A minibinder against a GCN5-related N-acetyltransferase from Qipengyuania, change by change

The starting design is a 74-residue minibinder that sits on its target mainly through its third helix, with help from the start of its first helix and from a proline-rich loop. The target is a GCN5-related N-acetyltransferase from Qipengyuania, possibly one domain of a longer protein; enzymes of this family transfer acetyl groups from acetyl-CoA. Nothing described here has been made or tested in a laboratory: the structures are computed, and every statement about binding is a prediction.

Target sequence: MSRENLVDQWFALTRERMPGLAEQRDWPVRMDHCFMRILLDNALGAKWNDEIPAPAYRNVPPEVIERAIALGEAAISGDEDLAELNRNSLGWRGKG
Starting binder sequence: PSREELYEYVHRINVAPTPEEARRLMEEAVARGISADDVKDVLDLLGGGGPNGPPPTPAAIEVVKEVVAEVARQ

Predicted starting complex, target first:
């Protein structure tokens, strides 16, 4: 799958699908950039900013974006707990 | 604040002609209730205006970092 297709899937997931579910699911975050942060951090196990040059969507390796997409899909299906993923992200950043 | 308002401020801060203007815009955004952390996150994730926008500029990166640190200390 091309990088352009992966970025398209990533934006559809984080900017449309997850924000559209956030209220119904009572998720701790509602905005696209929050889902992007949470999923990238958890795909890397660390603050993504320390690993990937900004802007993230242009520089994220394909294997990392694939893992981040899979985490988001799992959050939608209920196989992953988005609130826990958010706590991980905030913890790595000294906020949680 | 709406996503559109946040993204508009990120764009304006990123293309500001001077660090002083970028800082004024950051302070204006914070005064309107926009989170300094959110500005930084959007700039780092998406650059100055999303997928079709310019990359982050050095002045914007530095100003946003400074204001985030200042807010965290207050």
């Amino acid at each position: 799958m091309s990088r352009e297709n992966l970025v398209d899937q990533w934006f559809a997931l984080t900017r449309e699908r997850m924000p559209g579910l956030a209220e119904q699911r009572d998720w701790p975050v509602r905005m696209d950039h929050c889902f992007m942060r949470i999923l990238l951090d958890n795909a890397l196990g660390a603050k993504w900013n320390d690993e990937i040059p900004a802007p993230a969507y242009r520089n994220v390796p394909p294997e990392v974006i694939e893992r981040a997409i899979a985490l988001g899909e799992a959050a939608i299906s209920g196989d992953e707990d988005l609130a826990e993923l958010n706590r991980n992200s905030l913890g790595w950043r000294g906020k949680g | 604040p709406s996503r559109e308002e946040l993204y508009e401020y990120v764009h304006r801060i990123n293309v500001a002609p001077t660090p002083e203007e970028a800082r004024r815009l950051m302070e204006e955004a914070v005064a309107r209730g926009i989170s300094a952390d959110d500005v930084k996150d959007v700039l780092d994730l998406l650059g100055g205006g999303g997928p079709n926008g310019p990359p982050p500029t050095p002045a914007a990166i530095e100003v946003v970092k400074e204001v985030v640190a200042e807010v965290a200390r207050q």

On the binder's helix 3, L45 packs on the target's H33, M36 and W48, and L46 packs on the target's F11 and M36. V42 lies against the target's H33, D38 hydrogen-bonds to that same histidine, and D37 forms a salt bridge with the target's K95. D44 touches the target's W48 and hydrogen-bonds to its N49. On helix 1, R3 pairs with the target's D32, though it also sits near the like-charged R15, and Y7 hydrogen-bonds to D32. In the loop, P51 meets the target's F11 and P56 its P55. Each candidate below is compared with the incumbent, the best design so far.

The first candidate is D38N, on helix 3, where the binder's aspartate hydrogen-bonds to the target's H33. The outcome of D38N for engagement of the target is a predicted loss, plain but not large, and the incumbent stays. The asparagine hardly reaches H33 in the model. It is close to aspartate in size but has no charge, so a likely reason is that a negative side chain suits this histidine better.

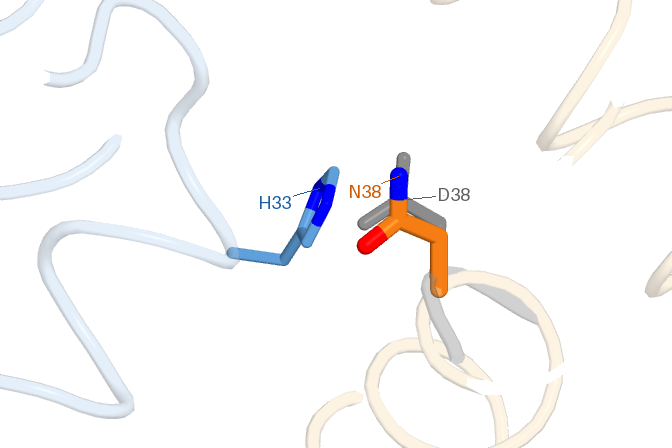
Close-up of D38N, with the old side chain in gray, the new one in orange and the target's H33 in blue. Throughout, dashed lines are the polar contacts of just the one model drawn; the description keeps to bonds found in a majority of the models.

The next candidate makes two changes on the same helix, D38K and V42L. The old residues both face the target's H33, D38 through a hydrogen bond and V42 through packing. Regarding the target, the D38K and V42L variant is predicted to be a far worse binder than the incumbent, which is kept. The model does not settle on a trustworthy placement, so there are no new contacts to read. Lysine reverses the charge beside H33, which may hurt, but the pair cannot be split into separate effects.

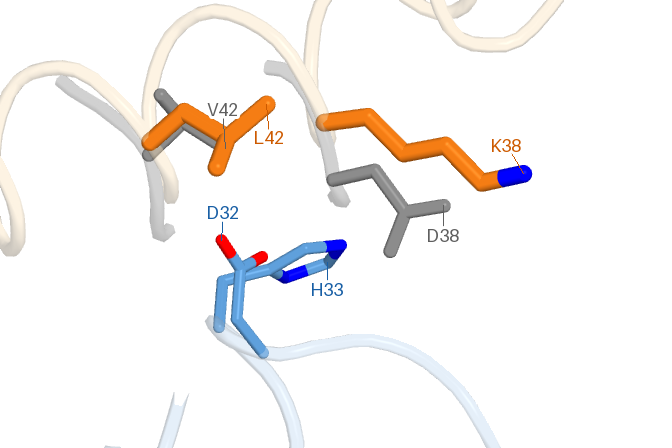
Close-up of V42L and D38K, with the target's D32 and H33.

D44M replaces a charged residue further along helix 3. The binder's D44 touches the target's W48, hydrogen-bonds to N49, and shares a backbone-to-backbone hydrogen bond with A56. For the D44M variant, predicted binding improves, and this candidate becomes the incumbent. The methionine gives up the bond to N49, keeps W48 and the backbone link, and adds contact with the target's A54, which the binder's P56 now touches too. The likely reason is that a long nonpolar side chain suits the surface around W48 and A54 better than a charged one.

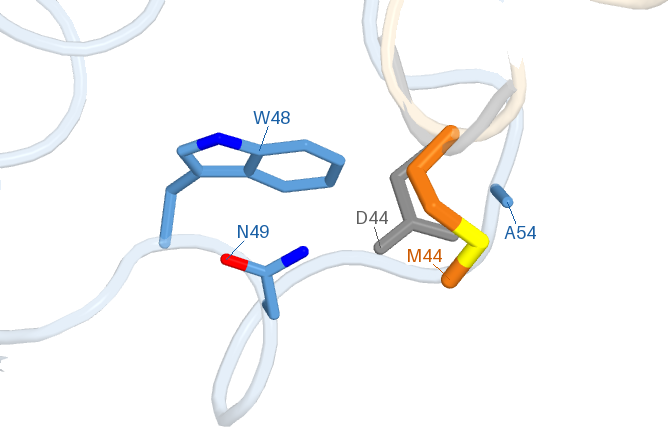
Close-up of D44M, with the target's W48, N49 and A54.

With M44 in place, V42Y is tried. The binder's V42 is a small nonpolar residue packed on the target's H33. The binder with V42Y is predicted to underperform the incumbent by a wide margin, and it is dropped. The tyrosine still packs on H33, so that contact is not what fails. Around it, the binder's R3 loses its packing on D32 and its hydrogen bond to the backbone of R15, and L45 loses its backbone link to A56. Tyrosine is much larger than valine, and its bulk may be what disturbs these neighbors.

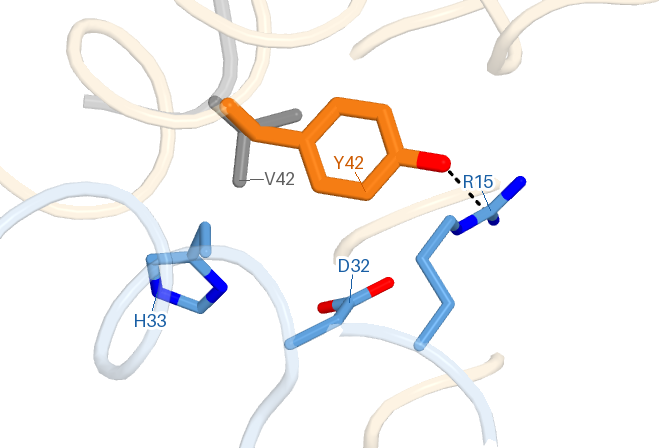
Close-up of V42Y, with the target's R15, D32 and H33.

A double candidate follows, V42N with L45V. V42 packs on the target's H33, while L45 reaches H33, M36 and W48 and shares a backbone hydrogen bond with A56. Against the target, this variant is predicted to perform far worse than the incumbent, which stays. No dependable pose comes out of the model. One change puts a polar group where a nonpolar one was and the other shortens a leucine; either could weaken nonpolar packing, and the result does not say which matters more.

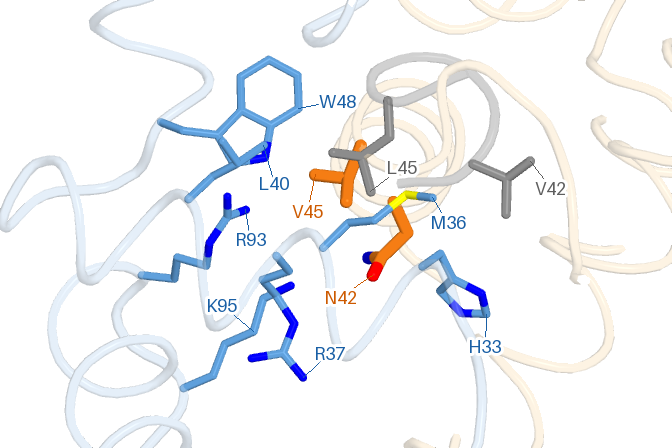
Close-up of L45V and V42N, with the target's H33, M36, R37, L40, W48, R93 and K95.

L46W enlarges the neighboring position on helix 3, where the binder's leucine packs on the target's F11 and M36. The predicted consequence of L46W is strongly weakened binding, and the incumbent is unchanged. The tryptophan in fact touches more of the target, adding R15 and Y57 to F11 and M36. Yet the binder's R3 loses its salt bridge with D32, and P51 no longer packs on R15. The side chain is probably too large for the space, gaining contact locally at the expense of the surrounding interface.

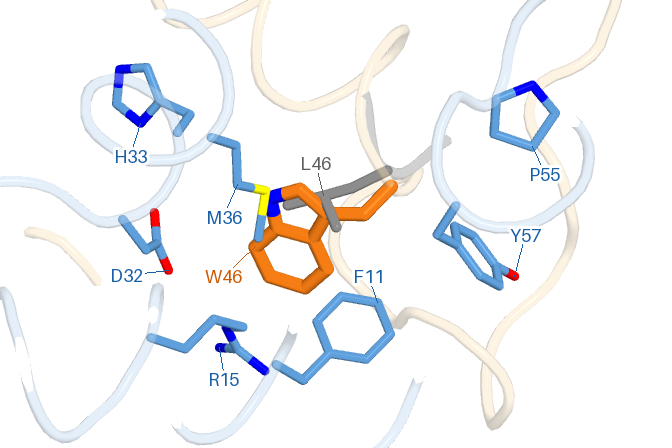
Close-up of L46W, with the target's F11, R15, D32, H33, M36, P55 and Y57.

The next candidate changes two leucines to tyrosine, L6Y on helix 1 and L45Y on helix 3. L6 only grazes the target's M31 and H33, whereas L45 is packed on H33, M36 and W48. The outcome of L6Y and L45Y for engagement of the target is a large predicted loss, so the incumbent remains. Again the model gives no reliable pose. Tyrosine is bulkier than leucine and carries a polar group, which may fit poorly at the well-packed L45, but the two changes were not separated.

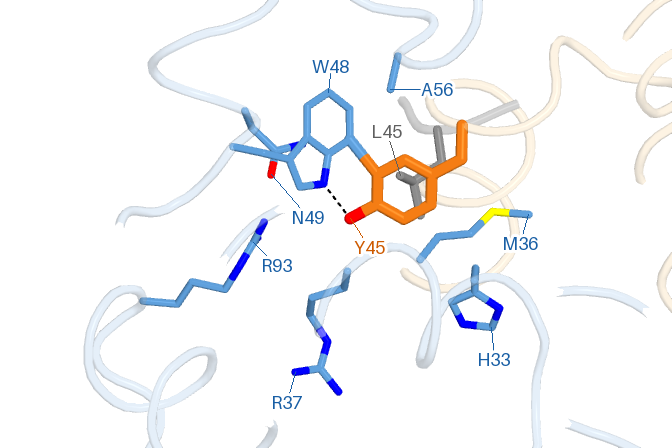
Close-up of L45Y, with the target's H33, M36, R37, W48, N49, A56 and R93.

L46A goes the other way in size at the residue that packs on the target's F11 and M36. Regarding the target, the L46A variant is predicted to be a far worse binder than the incumbent, and it is set aside. The alanine makes only faint contact with F11, R15 and Y57. Elsewhere the binder's R3 loses its packing on D32, and L45 loses its backbone bond to A56. Alanine is probably too small to replace the nonpolar contact that leucine supplies.

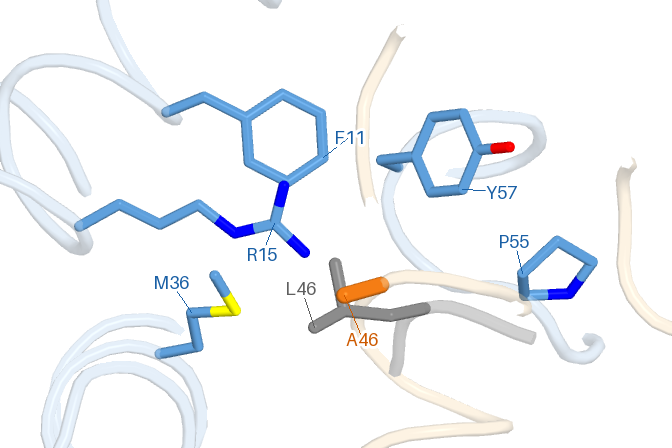
Close-up of L46A, with the target's F11, R15, M36, P55 and Y57.

L25I lies on helix 2, away from the interface, and the binder's L25 has no steady contact with the target. For the L25I variant, binding is predicted to improve, and the change is carried forward alongside D44M. The isoleucine does not touch the target either. Any benefit must be indirect, perhaps through the binder's own packing, and the contacts do not explain it.

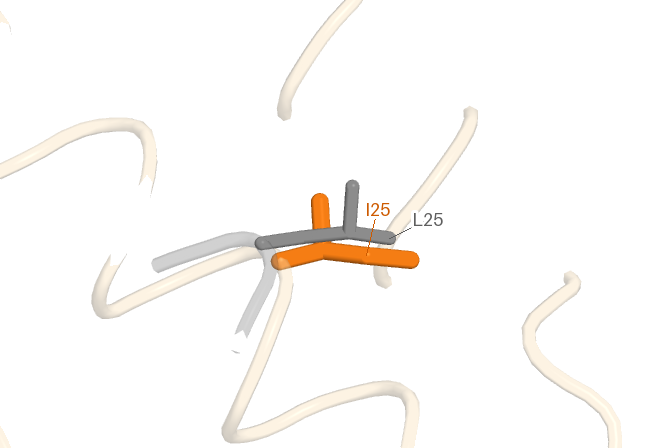
Close-up of L25I, with no target residue near enough to be drawn.

Two changes come next, V15R at the end of helix 1 and G50P in the loop after helix 3. Neither V15 nor G50 has a steady contact with the target. The binder with V15R and G50P is predicted to outbind the incumbent, and both changes are kept. The new residues do not touch the target themselves, but the loop shifts its contacts: N52 packs on the target's Y57 and makes a backbone hydrogen bond to it, while P51 gives up F11 and its own backbone bond to Y57. Y7 gains a hydrogen bond to R15. Proline is more rigid than glycine and may steady the loop, though the two changes share whatever credit is due.

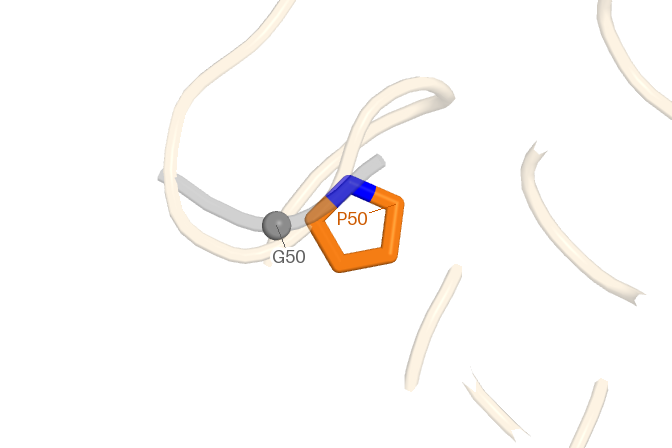
Close-up of G50P, with no target residue near enough to be drawn.

D38P and P56A are tested together. In the present incumbent, D38 both hydrogen-bonds to and packs on the target's H33, and P56 packs on A54 and P55. Against the target, the D38P and P56A variant is predicted to perform far worse than the incumbent, which holds its place. P38 scarcely meets H33 and A56 of the binder has no steady contact, while N52 loses its packing on Y57. Proline has no acidic group to offer the histidine and tends to disrupt helices, a plausible cause, but the share owed to P56A is unknown.

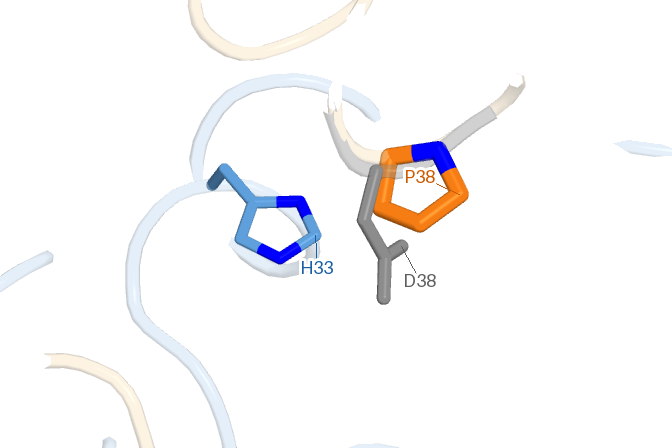
Close-up of D38P, with the target's H33.

L6I returns to helix 1, where the binder's leucine makes slight contact with the target's M31 and H33. The predicted consequence of L6I is preserved binding, about level with the incumbent, so the change is not adopted. The isoleucine packs more firmly on M31. The two side chains are equal in size and both nonpolar, which probably explains why so little changes at this edge.

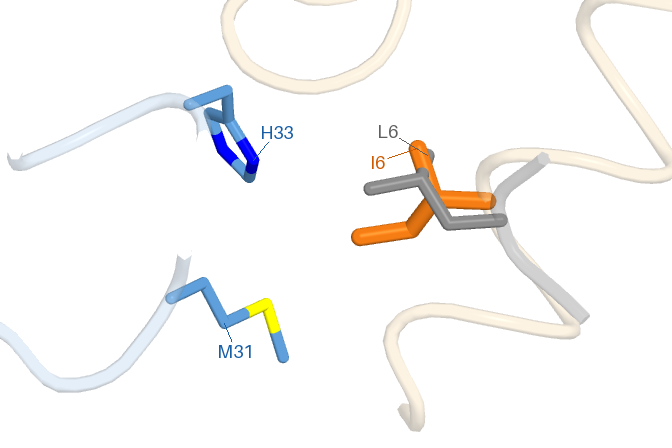
Close-up of L6I, with the target's M31 and H33.

L46N puts a polar side chain where the binder's leucine packs on the target's F11 and M36. The outcome of L46N for engagement of the target is a large predicted loss, and the incumbent stays. The asparagine keeps M36 and gains a hydrogen bond to R15, but its own contact with F11 is gone. R3 also loses its salt bridge with E16, and Y7 its bond to R15. The new hydrogen bond probably does not repay the nonpolar contact given up.

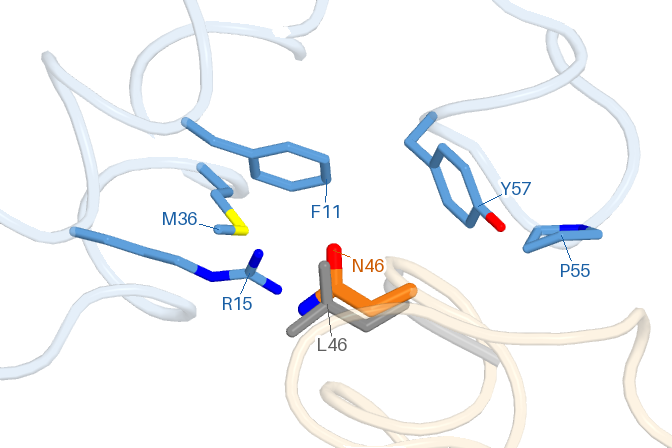
Close-up of L46N, with the target's F11, R15, M36, P55 and Y57.

L45M changes the leucine that packs on the target's H33, M36 and W48, with backbone hydrogen bonds to A56 and Y57. Regarding the target, the L45M variant is predicted to be a worse binder than the incumbent, by a plain margin, and is not kept. The methionine holds M36, W48 and both backbone bonds and adds W10 and L40, but leaves H33. The binder's D41 even gains a salt bridge with R93, while R3 loses its salt bridge with E16 and Y7 its bond to R15. Methionine's longer, more flexible side chain may fit less well, though the contacts alone do not settle it.

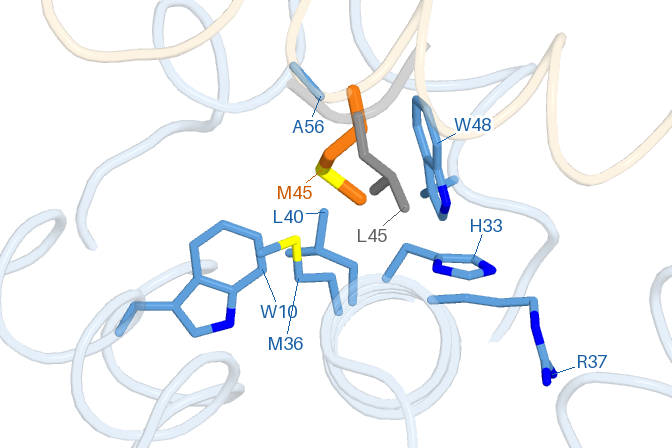
Close-up of L45M, with the target's W10, H33, M36, R37, L40, W48 and A56.

D38T is paired with L45V. D38 bonds to and packs on the target's H33; L45 packs on H33, M36 and W48. For the D38T and L45V variant, predicted binding deteriorates sharply, and the incumbent is retained. The threonine barely meets H33. The valine still touches all three of leucine's partners but loses the backbone bond to Y57, and M44 loses its own to A56. Losing the negative charge at position 38 may contribute, but the two changes cannot be told apart.

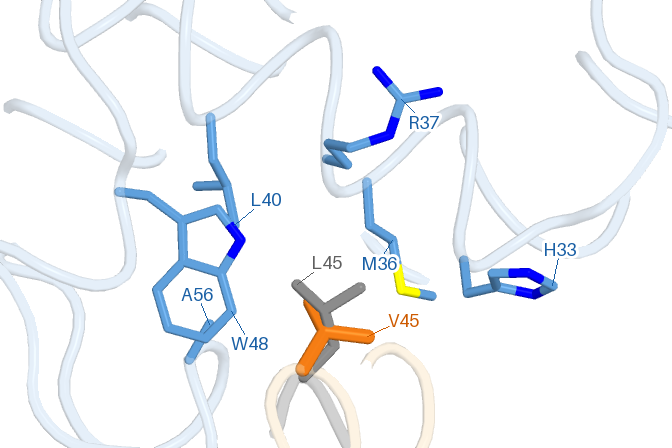
Close-up of L45V, with the target's H33, M36, R37, L40, W48 and A56.

G53N adds a side chain to the loop, where the binder's glycine lightly touches the target's Y57 and R58. The binder with G53N is predicted to underperform the incumbent badly, and it is rejected. N53 packs on Y57 and makes a backbone hydrogen bond to it, but N52 loses its own backbone bond there, P51 leaves R15, and Y7 loses its bond to R15. Asparagine is larger and less flexible than glycine, so it may force the loop out of a better arrangement.

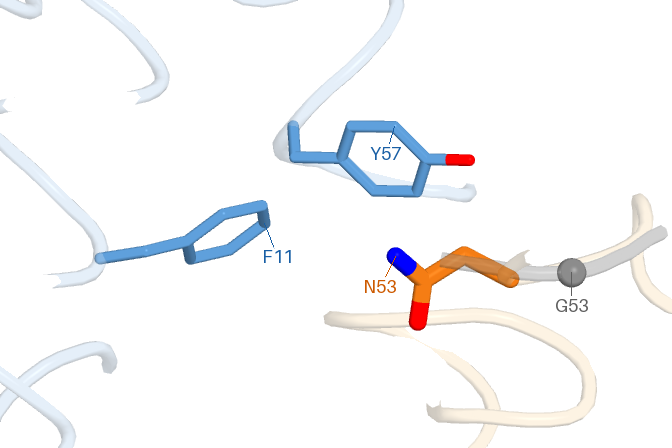
Close-up of G53N, with the target's F11 and Y57.

The best design overall is therefore the incumbent carrying D44M, L25I, V15R and G50P, predicted to bind far better than the starting design.

Final binder sequence: PSREELYEYVHRINRAPTPEEARRIMEEAVARGISADDVKDVLMLLGGGPPNGPPPTPAAIEVVKEVVAEVARQ

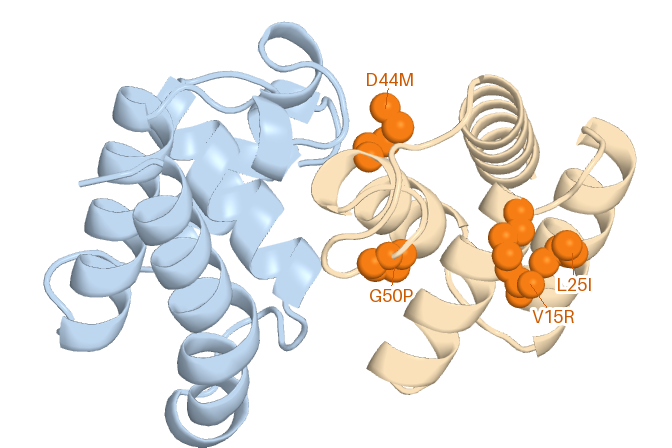
The whole final complex, with the target in pale blue, the binder in pale orange, and the side chains that differ from the start as orange spheres.

What the predictions favor is a helix with a nonpolar face and charged or polar contacts around it. L46 is the clearest case: tryptophan, alanine and asparagine each fail badly on their own, so the place between the target's F11 and M36 seems to want a nonpolar side chain of about leucine's size. L45, against H33, M36 and W48, also looks best as leucine; methionine alone is worse, while valine and tyrosine were seen only in losing pairs. At V42, beside H33, tyrosine alone is a large loss, so a small nonpolar residue is the safer choice, with leucine and asparagine tested only in company. Position 44 favors methionine over aspartate, near W48 and A54.

At position 38, keep the aspartate facing H33: asparagine alone is worse, and lysine, proline and threonine all appear in far worse pairs. R3 and Y7, which reach the target's acidic D32 and its R15 in the final model, were never changed, so their value is inferred from their contacts. Position 6 tolerates isoleucine. In the loop, keep G53 free of a larger side chain and leave P56 alone unless it can be tested singly. L25I, and V15R with G50P, suggest that residues without target contacts can still matter, though the reason remains open. Above all, added contacts are a poor guide by themselves: L46W, L45M and G53N each gain some and are still predicted to bind less well.